# Shaping an antibody Fv against a transcriptional repressor from Eubacteriales

A glutamate in the middle of an acidic, proline-flanked stretch was the landmark of this site on a transcriptional repressor from Eubacteriales. Nearby, a helix and a second loop offered leucine side chains.

Target sequence: MKAQYQTRQRSELLDFLKEHTGVHFTAAEIQKRLKDTGTSIGTATIYRQLEKLIDEGSVLKYVNGPGTSACFEYLPPEKQEVPEEEFHCKCARCGRLLHIECKELVEIGNHLLEHHHFLMDPRRTVFYGLCDDCQKKTNM

Starting antibody Fv: VH: QVQLVQSGAEVKKPGASVKVSCKASGYTFTSHTMNWVRQAPGQGLEWMGDIRRGDGKTQYDKKFQGRVTMTRDTSISTAYMELSRLRSDDTAVYYCARLDQGIPYVQTLDVWGQGTTVTVSS VL: DIQMTQSPSFLSASVGDRVTITCRASQGVNIYLAWYQQKPEKAPKRLIYAALILESGVPSRFSGSGSGTEFTLTISSLQPEDFATYYCQQSRSKPRTFGQGTKLEIK

A model of the two together, with the target as the first chain:
Amino acid sequence: MKAQYQTRQRSELLDFLKEHTGVHFTAAEIQKRLKDTGTSIGTATIYRQLEKLIDEGSVLKYVNGPGTSACFEYLPPEKQEVPEEEFHCKCARCGRLLHIECKELVEIGNHLLEHHHFLMDPRRTVFYGLCDDCQKKTNM
Amino acid sequence: QVQLVQSGAEVKKPGASVKVSCKASGYTFTSHTMNWVRQAPGQGLEWMGDIRRGDGKTQYDKKFQGRVTMTRDTSISTAYMELSRLRSDDTAVYYCARLDQGIPYVQTLDVWGQGTTVTVSS
Amino acid sequence: DIQMTQSPSFLSASVGDRVTITCRASQGVNIYLAWYQQKPEKAPKRLIYAALILESGVPSRFSGSGSGTEFTLTISSLQPEDFATYYCQQSRSKPRTFGQGTKLEIK
Repeated sequence: MKAQYQTRQRSELLDFLKEHTGVHFTAAEIQKRLKDTGTSIGTATIYRQLEKLIDEGSVLKYVNGPGTSACFEYLPPEKQEVPEEEFHCKCARCGRLLHIECKELVEIGNHLLEHHHFLMDPRRTVFYGLCDDCQKKTNM
Repeated sequence: QVQLVQSGAEVKKPGASVKVSCKASGYTFTSHTMNWVRQAPGQGLEWMGDIRRGDGKTQYDKKFQGRVTMTRDTSISTAYMELSRLRSDDTAVYYCARLDQGIPYVQTLDVWGQGTTVTVSS
Repeated sequence: DIQMTQSPSFLSASVGDRVTITCRASQGVNIYLAWYQQKPEKAPKRLIYAALILESGVPSRFSGSGSGTEFTLTISSLQPEDFATYYCQQSRSKPRTFGQGTKLEIK
């Protein structure tokens, strides 16, 4: 009864995240999106299920700074046990998250380690700016 | 005190199977992927495969695919490696080794078991 | 699969010598390379990770360099406890392949 209920909620949460692979969500955003599709799960339950998925390696948690809500992202199995060389660009206006594969950014990371003795974590590094769509709107 | 303690030495005949155990302590067993590495006498290190931290899914080097089975019992924090249809060139020391899952994401083997010698002789 | 080739396979040196061991990857592995030290009858021990970072407790005479496909391990002044076999390993992709090893012996 309790185990079946939690299994269904976990499955629905995981299915939602899988359908949006590569997208960051706060727990509140997940709750809203699930409610919009007919699934009502309390915020505390969403956090509990996300923590289990994080412990299992299926979900990454991002904390962008003091006073900001944590974001969560699904990691497909093929990405879970190898280093990630993708970078994140977040639009400061619309909040869109872009995943960038860029050899020059990898080289900047190597430079930081060699010359500044700092090992960068690409999965937790976020560049803030404006996406193409928001640049076009600004220039209008 | 993170520790990996392996089962004792084994002597086997060709065609038999061996199952090596690796008991972990000092950390949350399911938060780290377990790897298996072997070393034939006088030879180098050879990665055999791993068993994934979250769901226990396995991935094997193609050299051992079909003969190796990696399992675990999370209730006793123990990983297992079973190698079947043993040949004399399977004589080696077998190691379990923990994948470093730290931040930043480095993905190398930070803690090793003491090794289990498996001797295959006719 | 990414092949890792170490050079030399065998090295004879004296206490106080500077030695360099090289490791070459058949494909780029960025900085996802580790060096291990193994003494006779012992398990390997991680010495360096991320190509450049010394494990806690490793003497500063050890250093790593390189990225991409070419890597070096340097011991600036050999001590008696440094005579061992050294392995590189790439961790960018599976299988997580090792170099064939470099046995460092006292002259």

Nothing was tested at the bench, so all structures and binding effects here are model predictions. Numbering is sequential along each chain. Antibody residues are marked heavy or light, and unmarked numbered residues belong to the target.

At the start, heavy Thr33 hydrogen-bonded to that glutamate, Glu81, while heavy CDR3 lay across Val82, Pro83 and Leu119. The light chain covered Leu113, and light Arg92 formed a salt bridge with Glu85. Each step was compared with the baseline, meaning the best design up to that point.

## 1. Heavy Gln107 to Tyr, light Asn30 to Trp

Heavy Gln107 in CDR3 rested on Val82 and Pro83, and light Asn30 in CDR1 hydrogen-bonded to Glu85 and Asn110. Predicted binding hardly moved, and neither mutation was kept. The tyrosine added contact with Glu81, while the tryptophan traded the hydrogen bonds for packing against Phe87, Val106 and Pro122. Gains and losses may have cancelled.

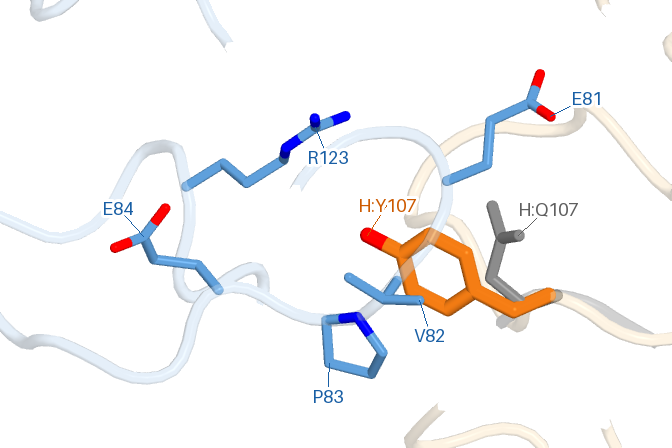
Heavy Gln107 to Tyr beside Glu81, Val82 and Pro83, with the old side chain gray, the new one orange and target residues blue. Dashes in these pictures mark polar contacts in a single prediction; the text goes by what most predictions agree on, which may be fewer bonds.

## 2. Heavy Arg52 to Asn, heavy Gln101 to Thr, light Leu52 to Met

Heavy Arg52 in CDR2 bonded to the Pro77 backbone and leaned on Glu81, which heavy Gln101 only grazed. Light Leu52 covered Leu113 and Glu114. The variant was a comparable predicted binder, so the baseline stood. Asparagine hydrogen-bonded to Glu81, threonine found no steady partner, and methionine kept the leucine's contacts, apparently an even exchange.

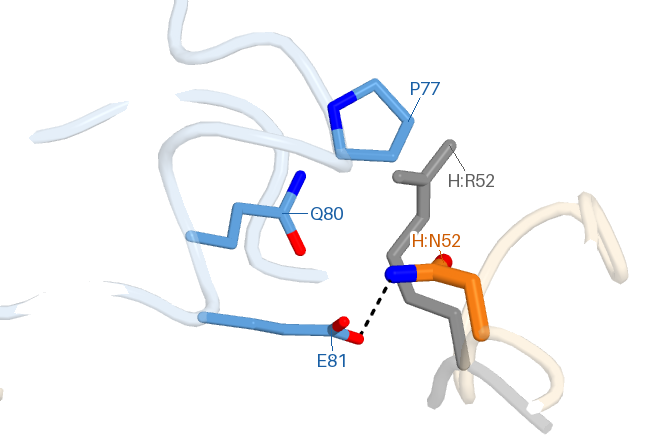
Heavy Arg52 to Asn, with Pro77, Gln80 and Glu81.

## 3. Heavy Arg52 to Leu, light Ala50 to Ile

Heavy Arg52 again began against Pro77 and Glu81, and light Ala50 in CDR2 touched Leu119. This pair made a better predicted binder and became the baseline. The leucine packed against Gln80, the isoleucine stayed on Leu119, and heavy Leu99 met Glu81. A shorter, nonpolar side chain may have let the target loop settle closer, though either mutation could have been responsible.

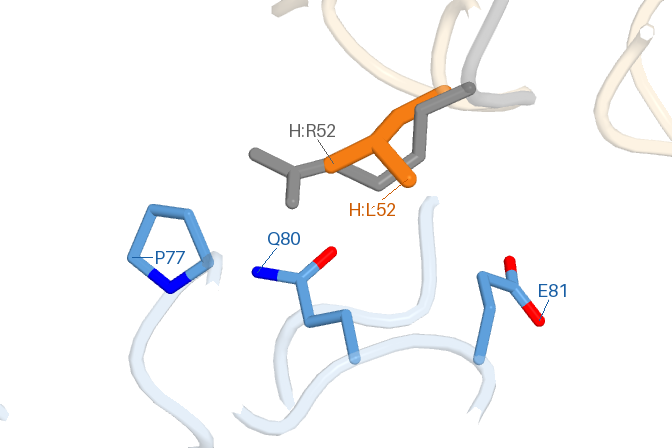
Heavy Arg52 to Leu near Pro77, Gln80 and Glu81.

## 4. Heavy Gln107 to Tyr

Heavy Gln107 now lay along Glu81, Val82 and Pro83. Tyrosine alone gave a better predicted binder and was carried forward. It touched the same residues, so the gain probably came from a broad, rigid ring covering them more fully. In step 1, the accompanying tryptophan or the different background may have masked this benefit.

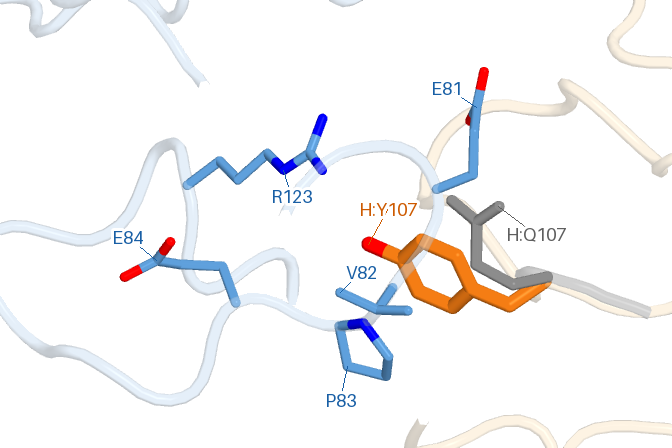
Heavy Gln107 to Tyr along Glu81, Val82 and Pro83.

## 5. Heavy Lys57 to Leu, light Ile50 to Ala, light Lys94 to Arg

Heavy Lys57 in CDR2 sat on Pro77, and light Ile50 by now only brushed Leu113 and Leu119. Light Lys94 in CDR3 touched Val82 and bonded to the Gln80 backbone. The result was a better predicted binder, and all three mutations entered the baseline.

Leucine and alanine kept their predecessors' contacts, while arginine also reached the Glu78 backbone. Its wide guanidinium group can bridge backbone carbonyls, a plausible source of the gain, although this step did not isolate it.

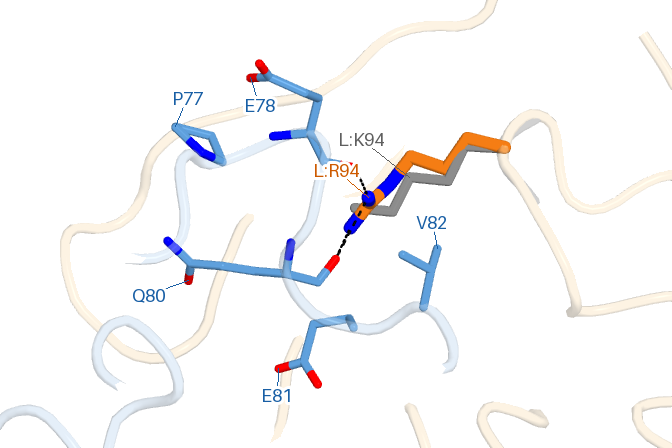
Light Lys94 to Arg, with Glu78, Gln80 and Val82.

## 6. Heavy Gly54 to Ser, heavy Leu99 to Val, light Leu52 to Lys

Heavy Gly54 skimmed Glu56, heavy Leu99 pressed on Glu81, and light Leu52 lay over Leu113 and Glu114. Together the mutations produced a poorer predicted binder and were dropped. Serine gained a hydrogen bond to Gln80 and lysine a salt bridge to Glu114, but valine scarcely reached Glu81. The new polar contacts perhaps failed to repay the lost packing and the cost of shedding water.

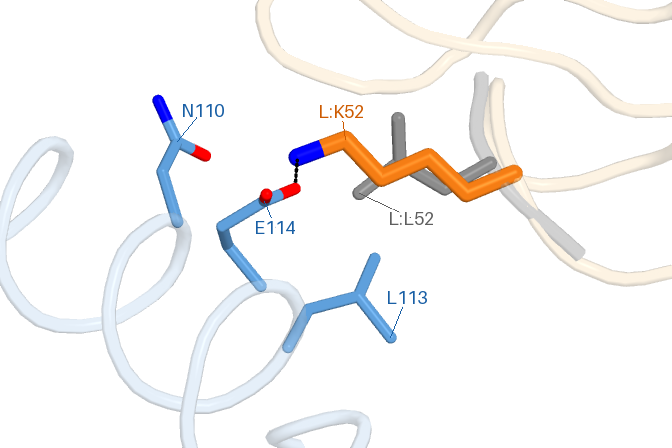
Light Leu52 to Lys beside Asn110, Leu113 and Glu114.

## 7. Heavy Pro104 to Tyr, heavy Tyr107 to Lys, light Arg94 to Asn

Heavy Pro104 contacted Leu119 and Asp121, heavy Tyr107 covered Glu81 through Pro83, and light Arg94 held the Glu78 and Gln80 backbone. This variant was a far poorer predicted binder and was discarded. The new tyrosine missed Asp121, and asparagine lost the backbone bonds. Lysine formed a salt bridge with Glu81 but left Val82 and Pro83 and came close to Arg123. Lost contacts and charge repulsion may both have contributed.

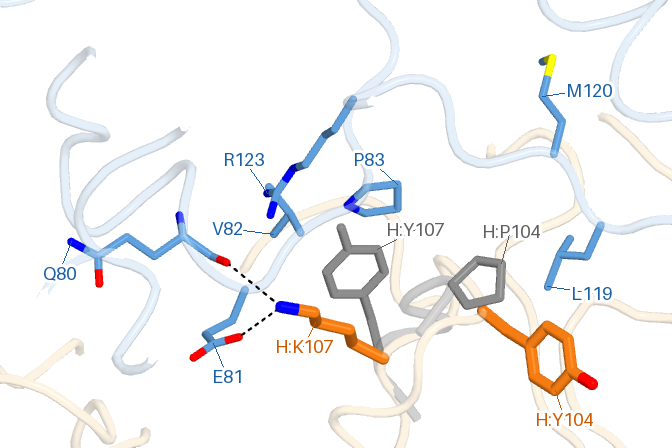
Heavy Tyr107 to Lys and heavy Pro104 to Tyr, with Glu81, Leu119 and Arg123.

## 8. Heavy Leu52 to Arg, heavy Tyr107 to Gln, light Arg94 to Lys

Heavy Leu52 rested on Pro77 and Gln80, heavy Tyr107 on Glu81 through Pro83, and light Arg94 on Glu78, Gln80 and Val82. Restoring the starting residues made a much poorer predicted binder, leaving the baseline intact. Arginine hydrogen-bonded to Gln80 and glutamine kept the tyrosine's partners, but lysine lost hold of the backbone. The fit around this stretch had probably loosened.

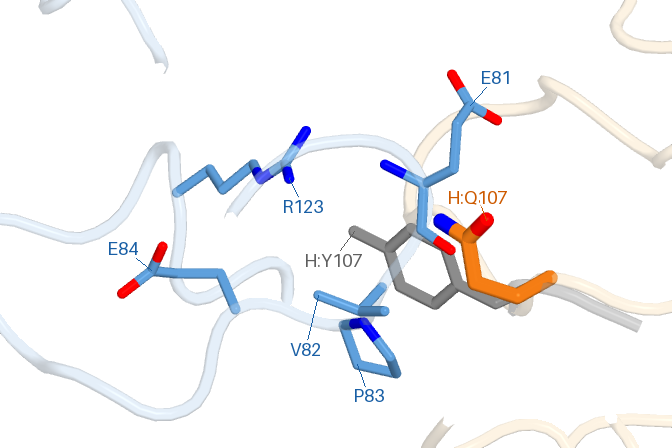
Heavy Tyr107 to Gln next to Glu81, Val82 and Pro83.

## 9. Heavy Arg53 to Ile

Heavy Arg53 in CDR2 formed a salt bridge with Glu81, bonded to the Asp55 backbone and lay against Glu56. This single mutation yielded a far poorer predicted binder and was rejected. The model could not place the antibody reliably, so no new contacts could be read. The arginine likely tied two acidic parts of the site together, which a short hydrocarbon side chain could not do.

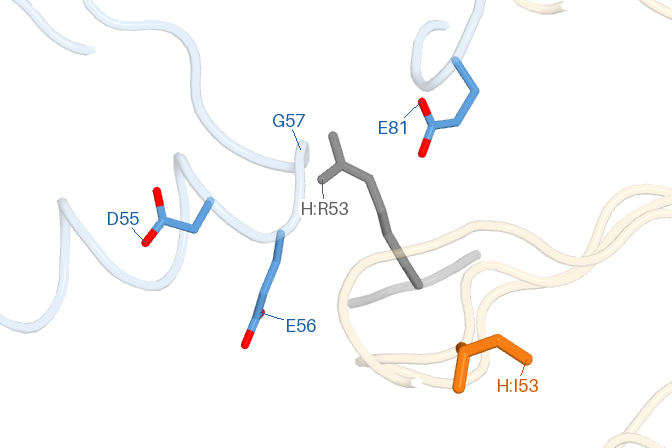
Heavy Arg53 to Ile, laid onto the baseline's pose, with Asp55, Glu56 and Glu81.

## 10. Heavy Thr33 to Arg, light Tyr32 to Phe, light Arg92 to Ser

Heavy Thr33 in CDR1 hydrogen-bonded to Glu81, light Tyr32 touched Pro83, and light Arg92 paired with Glu85. A much poorer predicted binder resulted, and nothing was kept. Its position on the target was too uncertain to interpret. Crowding near Glu81 and removal of the Glu85 salt bridge were both possible causes.

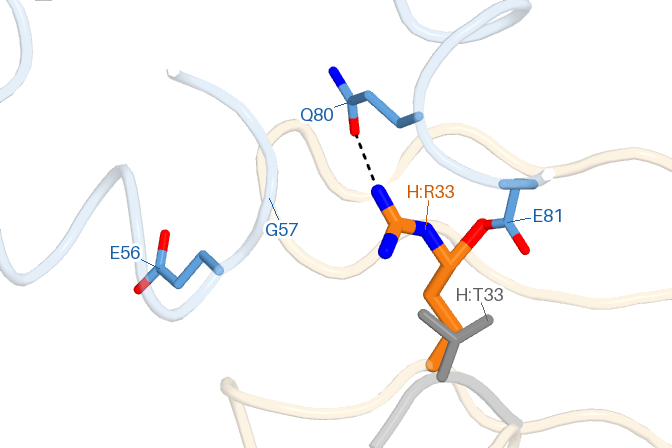
Heavy Thr33 to Arg, with Glu56, Gln80 and Glu81.

## 11. Heavy Leu57 to Lys, heavy Tyr107 to Gln, light Arg94 to Lys

Heavy Leu57 touched Pro77, heavy Tyr107 spanned Glu81 through Pro83, and light Arg94 bridged the Glu78 and Gln80 backbone. These reversions were set aside as a poorer predicted binder. Both heavy positions kept their partners, while light Lys94 lacked the Glu78 bond. Step 8 shared two of these mutations and fell further, suggesting that leucine mattered more at heavy 52 than at heavy 57.

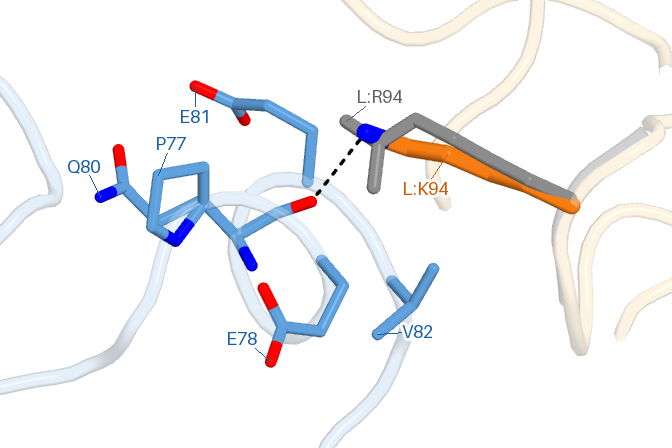
Light Arg94 to Lys near Glu78, Gln80 and Val82.

## 12. Heavy Leu99 to His, light Arg94 to Tyr

Heavy Leu99 in CDR3 flanked Glu81, and light Arg94 combined its backbone bonds with packing on Val82. The variant was a poorer predicted binder, so the baseline held. Histidine added a hydrogen bond to Glu81, but tyrosine retained only the Val82 contact. Losing the backbone bonds may have outweighed anything the histidine offered.

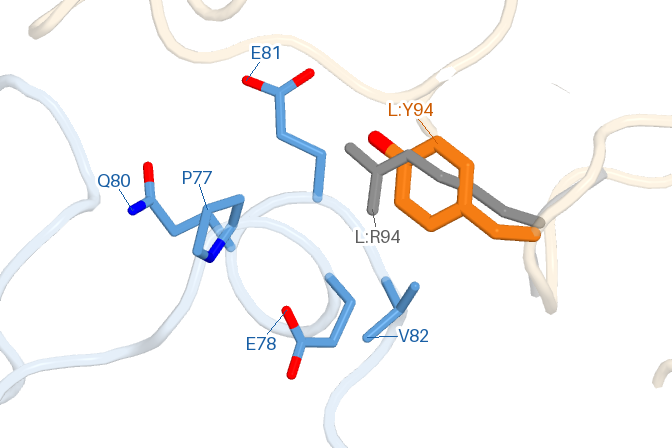
Light Arg94 to Tyr beside Glu78, Gln80 and Val82.

## 13. Heavy Leu52 to Thr, heavy Gly54 to Ala, heavy Leu57 to Glu

Both leucines touched Pro77, heavy Leu52 also met Gln80, and heavy Gly54 grazed Glu56. Changing all three gave a poorer predicted binder that was not retained. Threonine left Pro77 and hardly reached Gln80, alanine packed against Glu56, and glutamate stayed on Pro77. Thinner packing and extra negative charge near an acidic surface were likely costs.

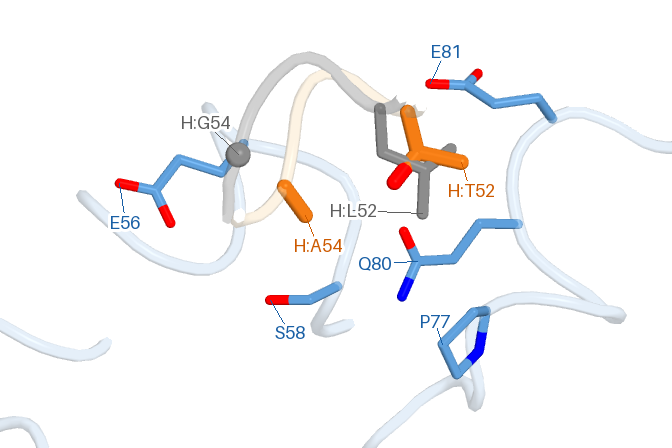
Heavy Leu52 to Thr and heavy Gly54 to Ala, with Glu56, Pro77 and Gln80.

## 14. Light Ile53 to Leu

Light Ile53 in CDR2 leaned on Leu113. The swap left an equivalent predicted binder, and isoleucine stayed. Leucine made the same contact, suggesting that this spot accepted either shape of nonpolar side chain.

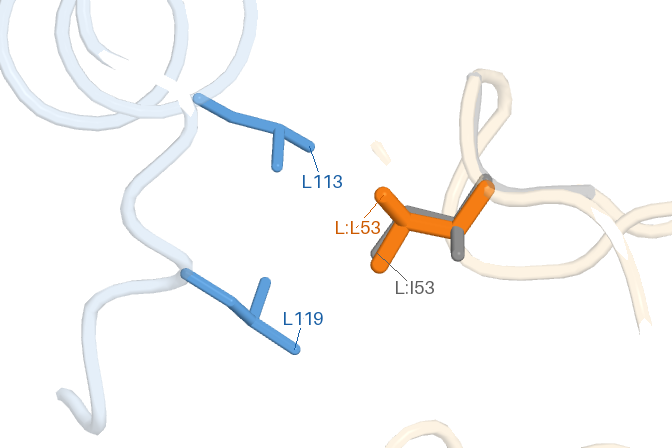
Light Ile53 to Leu next to Leu113 and Leu119.

## 15. Heavy Leu52 to His, heavy Asp55 to Ser

Heavy Leu52 lay against Pro77 and Gln80, while heavy Asp55 had only a glancing contact with Arg10. The pair proved a poorer predicted binder and was dropped. Histidine hydrogen-bonded to Gln80, Glu81 and the Glu56 backbone, and serine brushed Glu56. The added bonds did not explain the decline, though lost Pro77 packing or burial of a polar ring might.

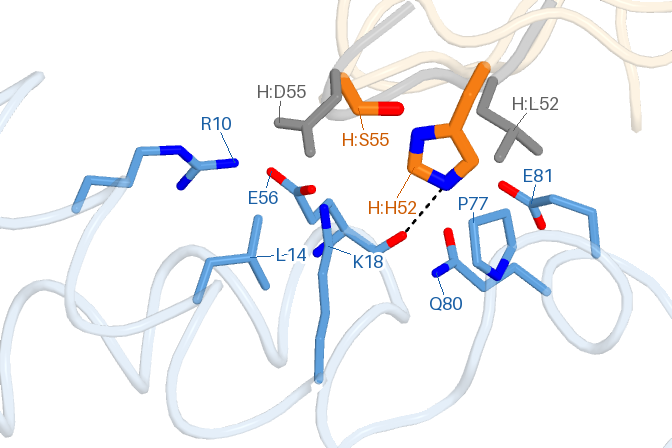
Heavy Leu52 to His and heavy Asp55 to Ser, with Arg10, Glu56, Gln80 and Glu81.

## 16. Heavy Tyr107 to Gln, light Asn30 to Ser

Heavy Tyr107 covered Glu81 through Pro83, and light Asn30 touched Val106. The outcome was a poorer predicted binder, and the baseline remained. Serine hydrogen-bonded to Asn110, but glutamine missed Pro83 and heavy Pro104 slipped off Asp121. Given step 4, removing the ring was the likelier cause.

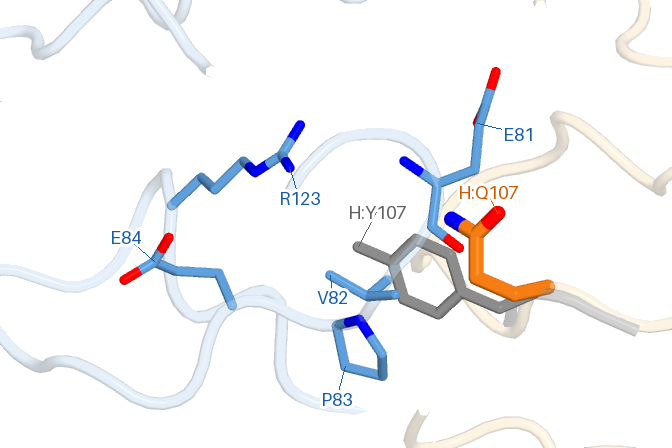
Heavy Tyr107 to Gln, with Glu81, Val82 and Pro83.

## 17. Light Arg94 to Gly

Light Arg94 bonded to the Glu78 and Gln80 backbone and rested on Val82. Without its side chain the antibody was a poorer predicted binder, so arginine was retained. Glycine only skimmed Val82, and heavy Gln59 lost Pro77 and Glu78. This step isolated the arginine's value and suggested that it also steadied neighbouring contacts.

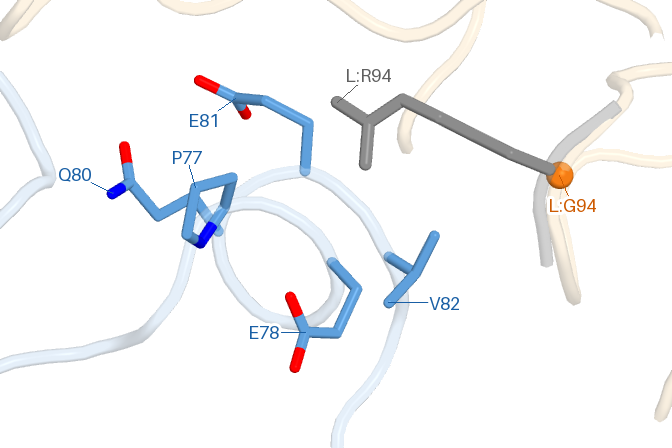
Light Arg94 to Gly near Glu78, Gln80 and Val82.

## The final design and what this target wants

The best design came from step 5 and was a far better predicted binder than the start, with a confidently modelled interface. It carried heavy Arg52 to Leu, heavy Lys57 to Leu, heavy Gln107 to Tyr and light Lys94 to Arg.

Final sequence: VH: QVQLVQSGAEVKKPGASVKVSCKASGYTFTSHTMNWVRQAPGQGLEWMGDILRGDGLTQYDKKFQGRVTMTRDTSISTAYMELSRLRSDDTAVYYCARLDQGIPYVYTLDVWGQGTTVTVSS VL: DIQMTQSPSFLSASVGDRVTITCRASQGVNIYLAWYQQKPEKAPKRLIYAALILESGVPSRFSGSGSGTEFTLTISSLQPEDFATYYCQQSRSRPRTFGQGTKLEIK

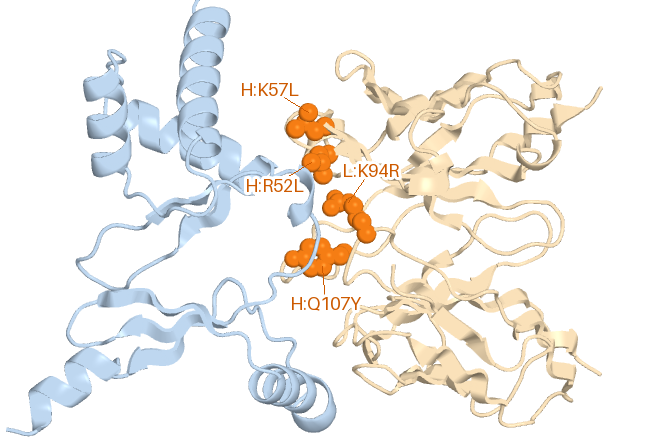
The whole final complex, with the target pale blue, the antibody pale orange and side chains that differ from the start as orange spheres.

The predictions favored a close fit around Pro77 through Pro83, centred on Glu81. Single mutations gave the firmest support to arginine at heavy 53, linking Glu81 to the Asp55 backbone, tyrosine at heavy 107, covering the loop, and arginine at light 94, holding the Glu78 and Gln80 backbone.

Combined mutations pointed less firmly to leucine at heavy 52 and heavy 99, and to keeping heavy Thr33 on Glu81 and light Arg92 on Glu85. Over Leu113, light 52 and light 53 tolerated similar nonpolar side chains.

The predictions argued against removing the anchoring arginines, shrinking the packing residues or making them polar, and placing positive charge near Arg123. Even on this acidic site, variants that gained hydrogen bonds or salt bridges while giving up packing were often poorer predicted binders.